The starting design is an antibody Fv that sits against a phage tail assembly protein from an unclassified Crossiella.

Target: MTSFTLADLHAEMERQFGDFTYTTEAGPVRLRAVLRLPEADRSKVEQLLSSLDGSTTRTTNDTMAVMRHVLCLCADQPDRLFTELDAQPEAAALVLVLFQRWAEHTQPGEASRSAS

Starting design: VH: EVQLQQSGPELVQPGASVKISCKTSGYTSSLNFYHWVKQSHGKSLEWIGGIMLLLRYASYKQSFKDKATLTVDKSSSTAYMELNSLTSEDSAVYYCATNRLLYWGQGTLVTVSA VL: DILLTQSPAILSVSPGERVSFSCRASQSVGNDLHWFQQRINGSPRLLIEYASRLISGIPSRFSGSGSGTDFTLTINSVESEDIADYYCQQSYLLPKTFGSGTKLEIK

Structure prediction before any mutation:
Amino acid sequence: MTSFTLADLHAEMERQFGDFTYTTEAGPVRLRAVLRLPEADRSKVEQLLSSLDGSTTRTTNDTMAVMRHVLCLCADQPDRLFTELDAQPEAAALVLVLFQRWAEHTQPGEASRSAS
Amino acid sequence: EVQLQQSGPELVQPGASVKISCKTSGYTSSLNFYHWVKQSHGKSLEWIGGIMLLLRYASYKQSFKDKATLTVDKSSSTAYMELNSLTSEDSAVYYCATNRLLYWGQGTLVTVSA
Amino acid sequence: DILLTQSPAILSVSPGERVSFSCRASQSVGNDLHWFQQRINGSPRLLIEYASRLISGIPSRFSGSGSGTDFTLTINSVESEDIADYYCQQSYLLPKTFGSGTKLEIK
């Protein structure tokens, strides 16, 4: 019987929980899936996302602040990311677009092994 | 296992509106999207738009921006698409899909009669 | 909008044959290209995600390859249940777009 190793667990994690890569002029920024974050960061992200529940009144600025904070926690290079985005006059719209692409891309899939 | 159940077929007159529902059973995430897709008889698939459950923010293909309105009800896990000012060109099967288009509803036939 | 061109429009093959479906994008979509099957009167069914990742539950005779602008879906040994329309779809840029489809017929 073959046992699983830590390396096997990592390979399976990579298949199930893909990261989203955004490329800046200064290089790539990897936006991690929530489950791949350290526990403290994951808990904070979950708290921030809960605060956007439609059961209470939210301002546009409150929503933008939450989205920026979540992206900051998920990014491996947050300074690189926001240096590029905040240089744009449309920074708020770009943050919204990036947040939505990150959210959809990093949801767990049911893909099997890659086809060769 | 996620399943999407759409509301039944609609036979409507030109100029009317129709609201199609898409109820999710099984696991859902607040970060997930509901997408809507049009398929006219014998034609390819056309993405209409998508709405993120958490933000309730909808994005639309430009040609549908004045035709379709996407909403969601988190408490009932139901997405809605309203089509307004219907013409014969709007006759089609309409699908909802979620989880990066992995799960699809059964489709809702909309027929706009003269 | 990113145009996806599928060729040929119709593939007619015998059971057991290998068949390939072509999809060409009007600009690079990286690996954000996906393949769907739609049987008559059925909903679309995702087969391949991100160019080459086979969806759980899809038979291993299906495979995908390519990146950038040129993509291929392959059925290693066609079975009668594979009679369907096949679509490529990109999610690299909004709006999401589908190819015009390729109809697979079994002789």

Every structure and every effect on binding here is a computational prediction, not a measurement. Binder residues carry H: for the heavy chain or L: for the light chain, target residues have no prefix, and numbering is sequential along each chain.

The first two heavy-chain loops lay hydrophobic side chains on a helical surface that includes Leu49, Leu52, Leu96 and Phe99. The third heavy-chain loop and the light chain meet a more polar stretch, running from Arg101 into the loop that begins at Gln107.

## Step 1: H:F33N and H:Y103R

H:Phe33 rests against Gln100 and Glu104, while H:Tyr103 hydrogen-bonds to Glu110. Do H:F33N and H:Y103R reduce the binder's predicted hold on the target?

Yes, the modelled hold is reduced, and the starting design stays. H:Arg103 forms a salt bridge with Glu110, but H:Asn33 only grazes the helix. The new charge pair may not repay the lost ring packing.

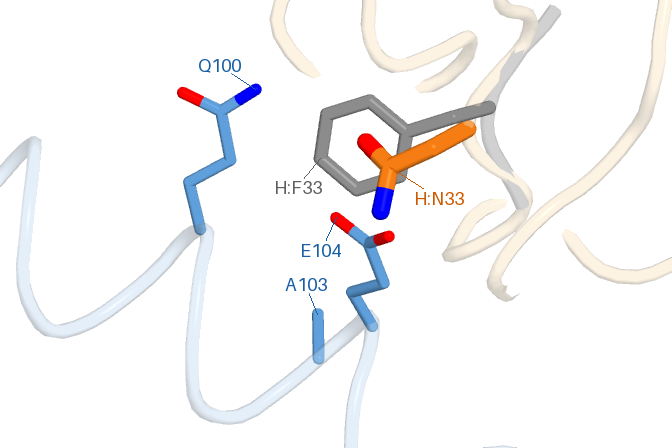
H:F33N beside Gln100, Ala103 and Glu104, with the old side chain gray, the new one orange and target residues blue. Here and below, any dashes link polar atoms that lie close in one sampled model; the description keeps to bonds found in a majority of the models.

## Step 2: H:S29I, H:L31N and H:L55F

H:Ser29 hydrogen-bonds to Gln107, H:Leu31 nestles against Leu49, Trp102 and Ala103, and H:Leu55 touches Phe99. Could H:S29I, H:L31N and H:L55F boost predicted binding?

No, binding is predicted to fall sharply, and all three are dropped. The variant cannot be placed reliably, so its contacts are unknown. Putting a polar asparagine on a hydrophobic patch is one plausible cause.

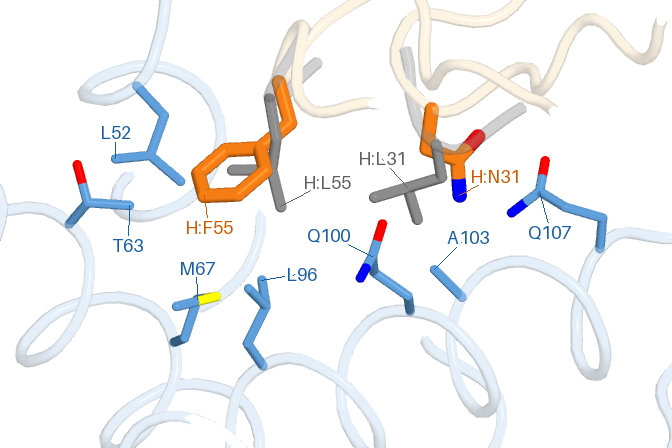
H:L55F and H:L31N laid onto the earlier design's pose, near target residues including Leu52, Leu96, Ala103 and Gln107.

## Step 3: H:Y57L and L:L94T

H:Tyr57, in the second heavy-chain loop, lies against Leu96 and Gln100, while L:Leu94 makes no lasting contact. Are H:Y57L and L:L94T tolerated without loss of predicted affinity?

Yes, and computed affinity even improves, making this the best design so far. H:Leu57 keeps the Leu96 contact, H:Leu54 now reaches Phe99, and L:Thr94 stays off the target. A smaller side chain may let the heavy-chain loop settle closer, though neither replacement is tested alone.

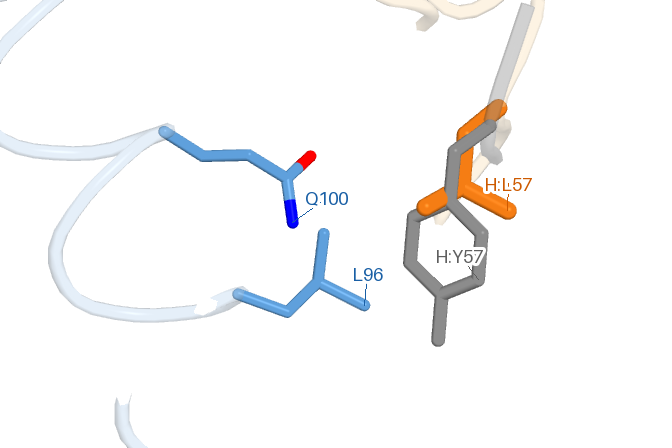
H:Y57L beside Leu96 and Gln100.

## Step 4: L:S91L

L:Ser91, in the third light-chain loop, hydrogen-bonds through its backbone to Arg101. Does L:S91L loosen the modelled hold?

Yes, the predicted hold is much weaker, so serine stays. The leucine contacts His105 instead and the binder shifts, losing heavy-chain contacts with the helix while gaining others. There is probably too little room here for the larger side chain.

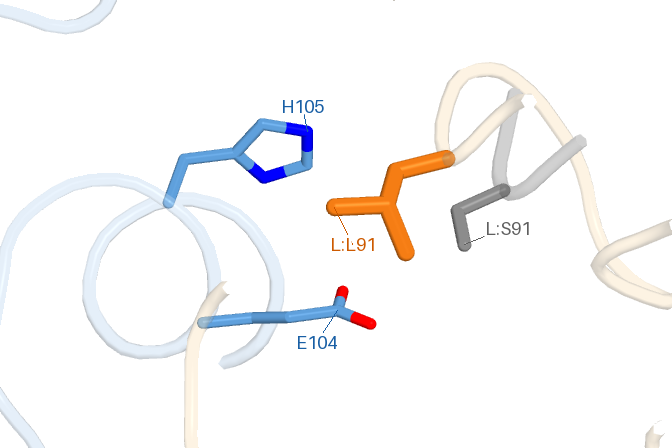
L:S91L beside Glu104 and His105.

## Step 5: H:F33I and L:Y92F

H:Phe33 spans Gln100 and Glu104, and the backbone of L:Tyr92 bonds to Arg101. Could H:F33I and L:Y92F strengthen computed binding?

No, binding is expected to weaken, and neither is kept. L:Phe92 preserves the backbone bond, but H:Ile33 reaches only Glu104, and H:Leu54 loses Phe99. The likelier cause is that isoleucine covers less of the helix than the ring does.

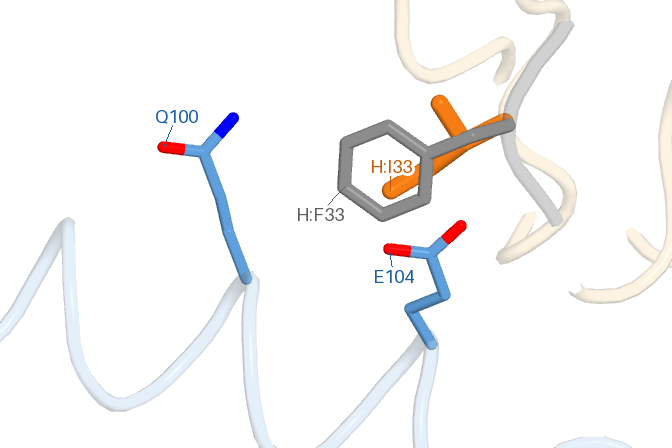
H:F33I beside Gln100 and Glu104.

## Step 6: H:F33Y and H:L102I

While H:Phe33 covers Gln100 and Glu104, H:Leu102 leans on Gly109 and Glu110 in the target's loop. Can the design take H:F33Y and H:L102I without losing predicted affinity?

No, a great deal of computed affinity is lost, and both are discarded. H:Tyr33 has no stable contact, H:Ile102 only brushes the loop, and H:Arg100 loses its bond to the Glu104 backbone. An added hydroxyl or a relocated branch may be enough to spoil a close fit.

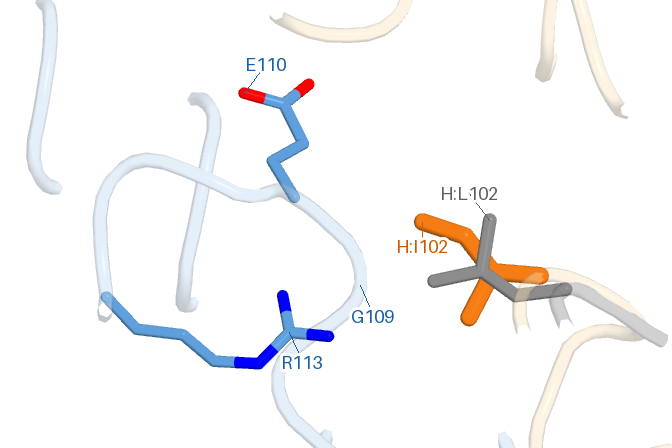
H:L102I beside Gly109, Glu110 and Arg113.

## Step 7: H:L57I

H:Leu57 touches Leu96. Does H:L57I reduce the predicted hold?

No, the modelled hold is about the same, and leucine is retained. Isoleucine also touches Leu96, suggesting that this spot accepts either shape of medium-sized hydrophobic side chain.

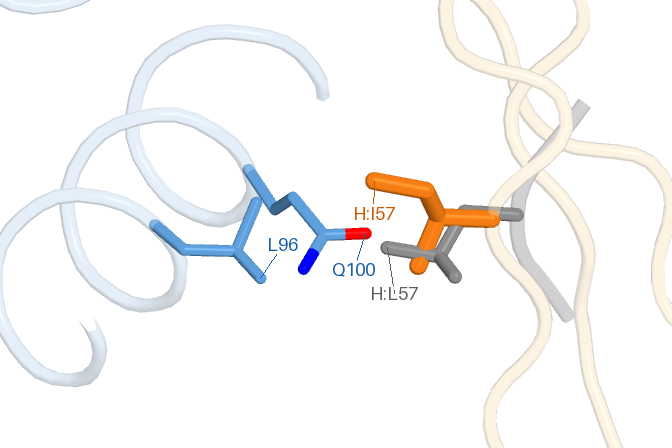
H:L57I beside Leu96 and Gln100.

## Step 8: H:S30I, H:N99R and L:D32E

H:Ser30 just grazes Asp53, H:Asn99 hardly reaches Pro108, and L:Asp32 forms a salt bridge with Arg101. Could H:S30I, H:N99R and L:D32E boost modelled binding?

Yes, binding is predicted to improve, and all three join the best design so far. H:Ile30 presses against Leu49 and Asp53, H:Arg99 hydrogen-bonds to the Pro108 backbone, and L:Glu32 keeps the salt bridge. The larger side chains seem to close gaps, but their separate contributions are unknown.

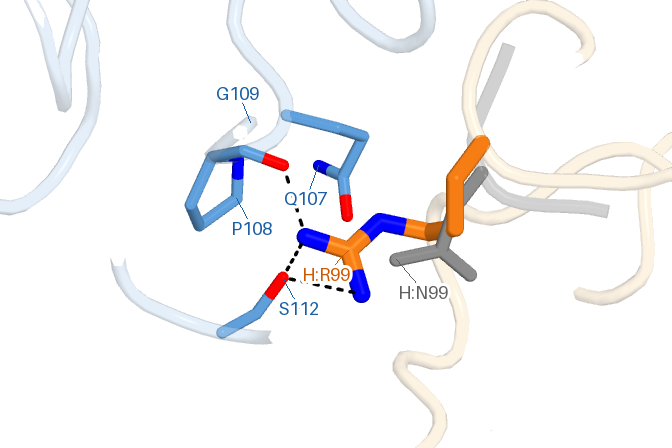
H:N99R beside Gln107, Pro108, Gly109 and Ser112.

## Step 9: L:L54N

L:Leu54, in the second light-chain loop, has no consistent target contact in the best design so far. Is L:L54N tolerated in the prediction?

Yes, with computed affinity essentially unchanged, so leucine stays. The asparagine's backbone hydrogen-bonds to that of Ser112. Leucine makes this bond in the starting design too, so it probably depends little on the side chain.

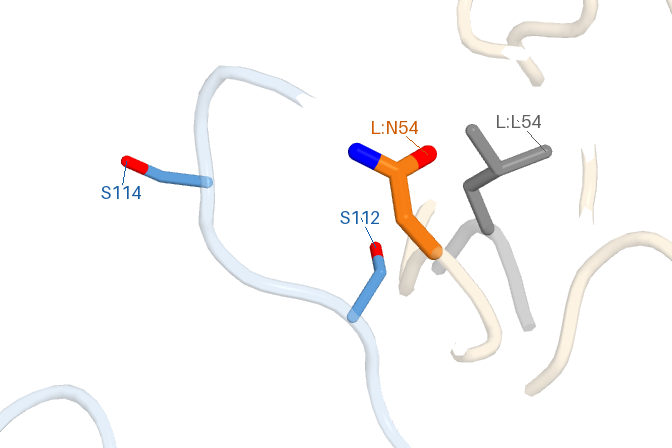
L:L54N beside Ser112 and Ser114.

## Step 10: H:M52F

H:Met52, in the second heavy-chain loop, rests on Phe99. Does H:M52F weaken the predicted hold?

No, the modelled hold becomes firmer, and the replacement is carried forward. H:Phe52 covers Phe99, Gln100 and Ala103, although H:Leu55 gives up its Phe99 contact. A broad, rigid ring probably fills this helical face better than flexible methionine.

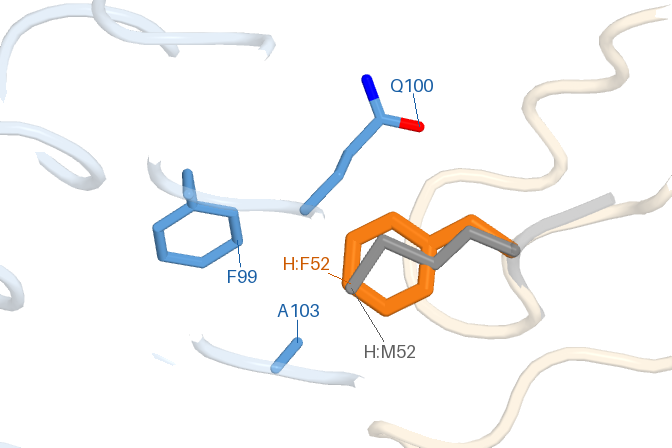
H:M52F beside Phe99, Gln100 and Ala103.

## Step 11: L:R53Q

L:Arg53 only skims Arg15 and Ala111. Could L:R53Q boost predicted binding?

No, binding is expected to stay level, and arginine remains. Glutamine makes no lasting contact, so this peripheral position appears to contribute little with either residue.

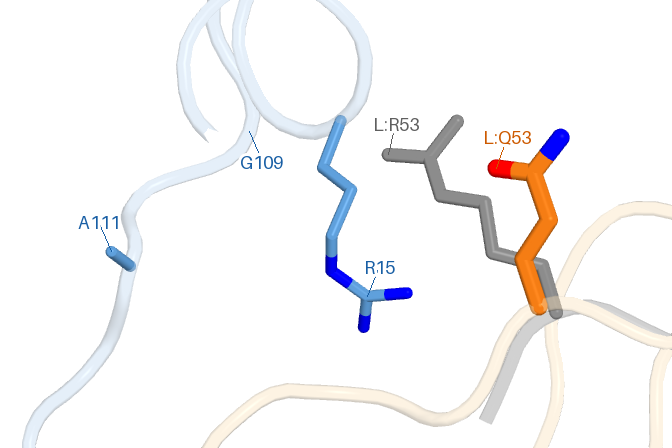
L:R53Q beside Arg15, Gly109 and Ala111.

## Step 12: H:Y103F

H:Tyr103, at the end of the third heavy-chain loop, hydrogen-bonds to Glu110. Is H:Y103F, which removes the hydroxyl, tolerated without loss of modelled affinity?

Yes, predicted affinity is about the same, and tyrosine is kept. Phenylalanine gives up the bond and lies against Ala111. Either the bond is worth little or the new packing offsets its loss.

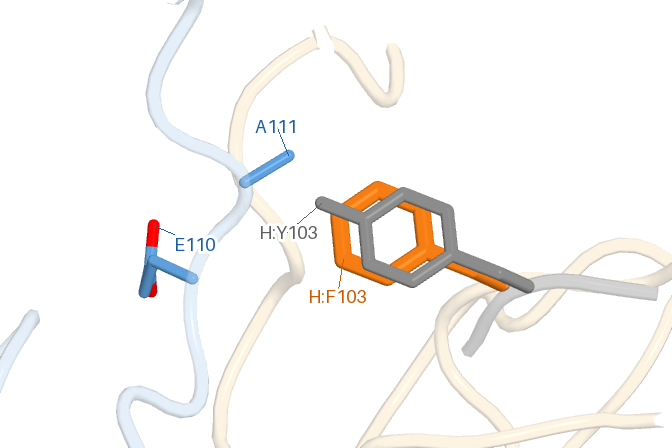
H:Y103F beside Glu110 and Ala111.

## Step 13: H:R100N

H:Arg100 lies along Glu104 and His105 and hydrogen-bonds to their backbone and that of Gln107. Does H:R100N reduce the computed hold?

Yes, the predicted hold is greatly reduced, so arginine stays. Asparagine still touches Glu104 but makes none of those bonds. Arginine likely caps the carbonyl groups exposed at the helix's end, a job for which asparagine lacks both reach and positive charge.

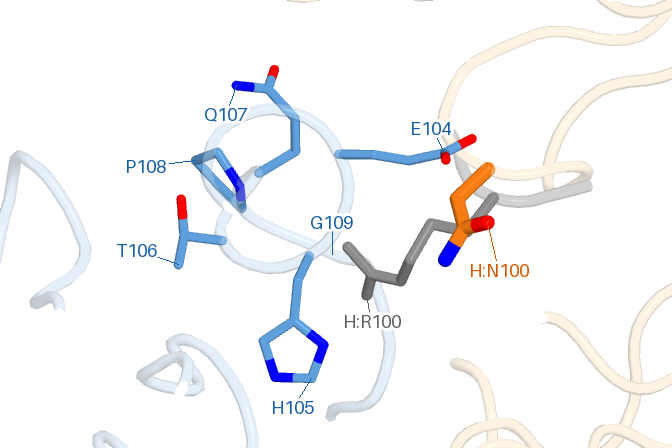
H:R100N beside the target stretch from Glu104 to Gly109.

## Step 14: H:S29T and H:L54W

H:Ser29 bonds to Gln107, and H:Leu54 fits against Leu52, Asp53 and Phe99. Could H:S29T and H:L54W improve predicted binding?

No, computed binding drops steeply, and neither is adopted. H:Thr29 scarcely meets Gln107, H:Trp54 finds no stable contact, H:Phe33 loses Glu104 and H:Phe52 loses Phe99. Tryptophan may be too bulky for this niche, though threonine could share the blame.

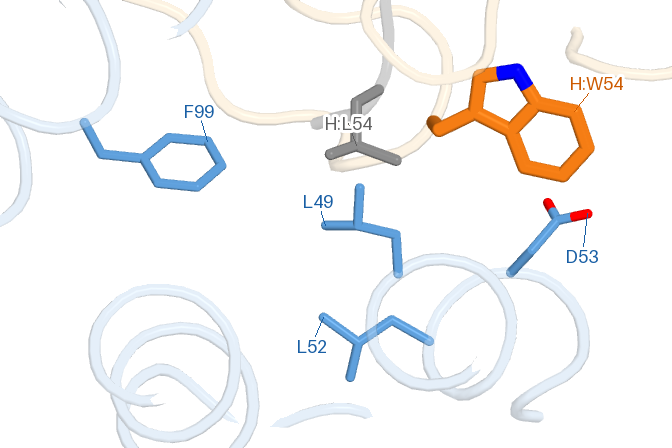
H:L54W beside Leu49, Leu52, Asp53 and Phe99.

## Step 15: H:L31V, H:N32L and H:F33T

In the first heavy-chain loop, H:Leu31 contacts Leu49, Trp102, Ala103 and Gln107, H:Asn32 brushes Gln107, and H:Phe33 covers Gln100 and Glu104. Are H:L31V, H:N32L and H:F33T tolerated without loss of predicted affinity?

No, the modelled loss is large, and all three are dropped. H:Val31 touches Ala103 and Pro108, while H:Leu32 and H:Thr33 make only glancing contact. The binder shifts, gaining bonds to Glu110 but losing those to the backbone of Gln107 and Pro108. The smaller residues at H:31 and H:33 probably leave the loop poorly seated.

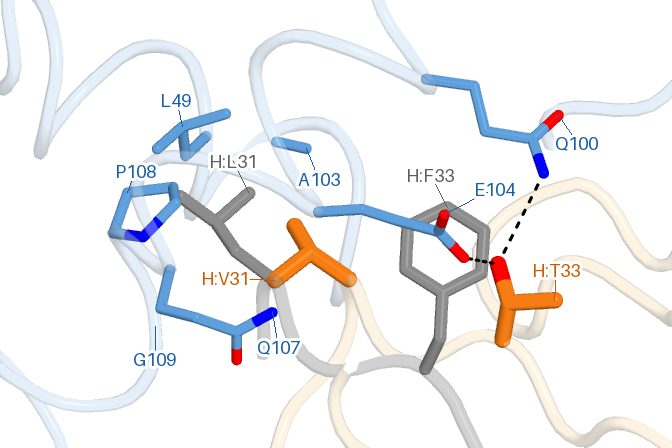
H:L31V and H:F33T among target residues including Leu49, Gln100, Ala103, Glu104 and Pro108.

## Step 16: H:L31I and H:L55Q

H:Leu31 sits among Leu49, Trp102, Ala103 and Gln107, while H:Leu55 lightly touches Leu52, Thr63, Met67 and Leu96. Do H:L31I and H:L55Q loosen the modelled hold?

Yes, the predicted hold is far weaker, and both are discarded. H:Gln55 gains a hydrogen bond to Thr63 and rests on Met67, but H:Ile31 trades Trp102 and Gln107 for Phe99 and Pro108. The binder shifts, breaking the bonds from H:Ser29 to Gln107 and from H:Arg99 to Pro108. Like valine, isoleucine branches next to the backbone, which may fit this site poorly.

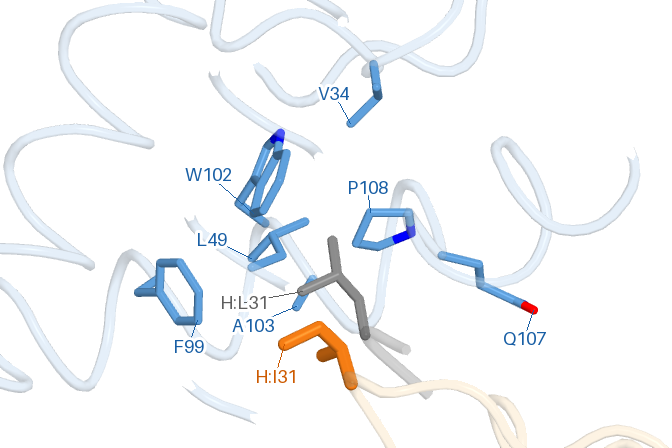
H:L31I among target residues including Leu49, Phe99, Trp102, Ala103 and Pro108.

## What the target wants

The best design overall comes from step 10 and is predicted to bind far better than the start, with a confidently modelled interface. It carries H:S30I, H:M52F, H:Y57L, H:N99R, L:D32E and L:L94T.

Final design: VH: EVQLQQSGPELVQPGASVKISCKTSGYTSILNFYHWVKQSHGKSLEWIGGIFLLLRLASYKQSFKDKATLTVDKSSSTAYMELNSLTSEDSAVYYCATRRLLYWGQGTLVTVSA VL: DILLTQSPAILSVSPGERVSFSCRASQSVGNELHWFQQRINGSPRLLIEYASRLISGIPSRFSGSGSGTDFTLTINSVESEDIADYYCQQSYLTPKTFGSGTKLEIK

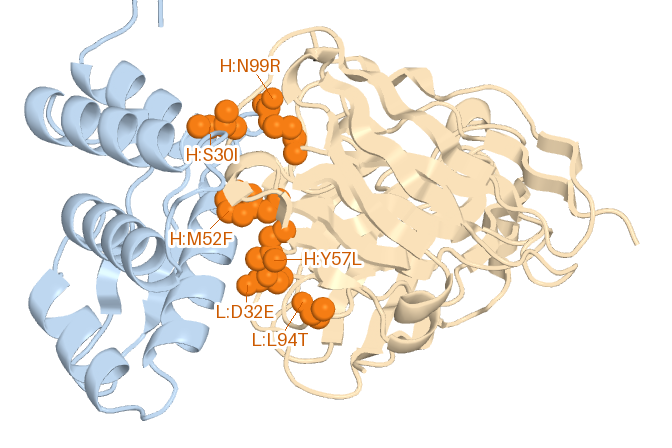
The whole final complex, with the target pale blue, the binder pale orange and side chains that differ from the start as orange spheres.

The predictions favor closely fitted hydrophobic side chains on the target's helices: phenylalanine at H:33 and H:52, leucine at H:31 and H:54, isoleucine at H:30, and leucine or isoleucine at H:57. The evidence is most direct for H:Phe52, whose gain comes from a single replacement.

Where the helix ends, they favor arginine at H:100 to bond with the target's backbone, probably helped by arginine at H:99. The best design also pairs L:Glu32 with Arg101, L:Lys96 with Glu104 and H:Lys74 with Asp53, though the need for these charges is untested. Positions L:53 and L:54 accept the polar residues tried, and H:103 takes phenylalanine as readily as tyrosine.

The predictions argue against shortening H:Arg100 or adding bulk at L:91. Less directly, they warn against tryptophan at H:54 and against even conservative changes to H:Leu31 or H:Phe33. Whenever the binder shifts on this target, predicted binding falls despite the new contacts it gains.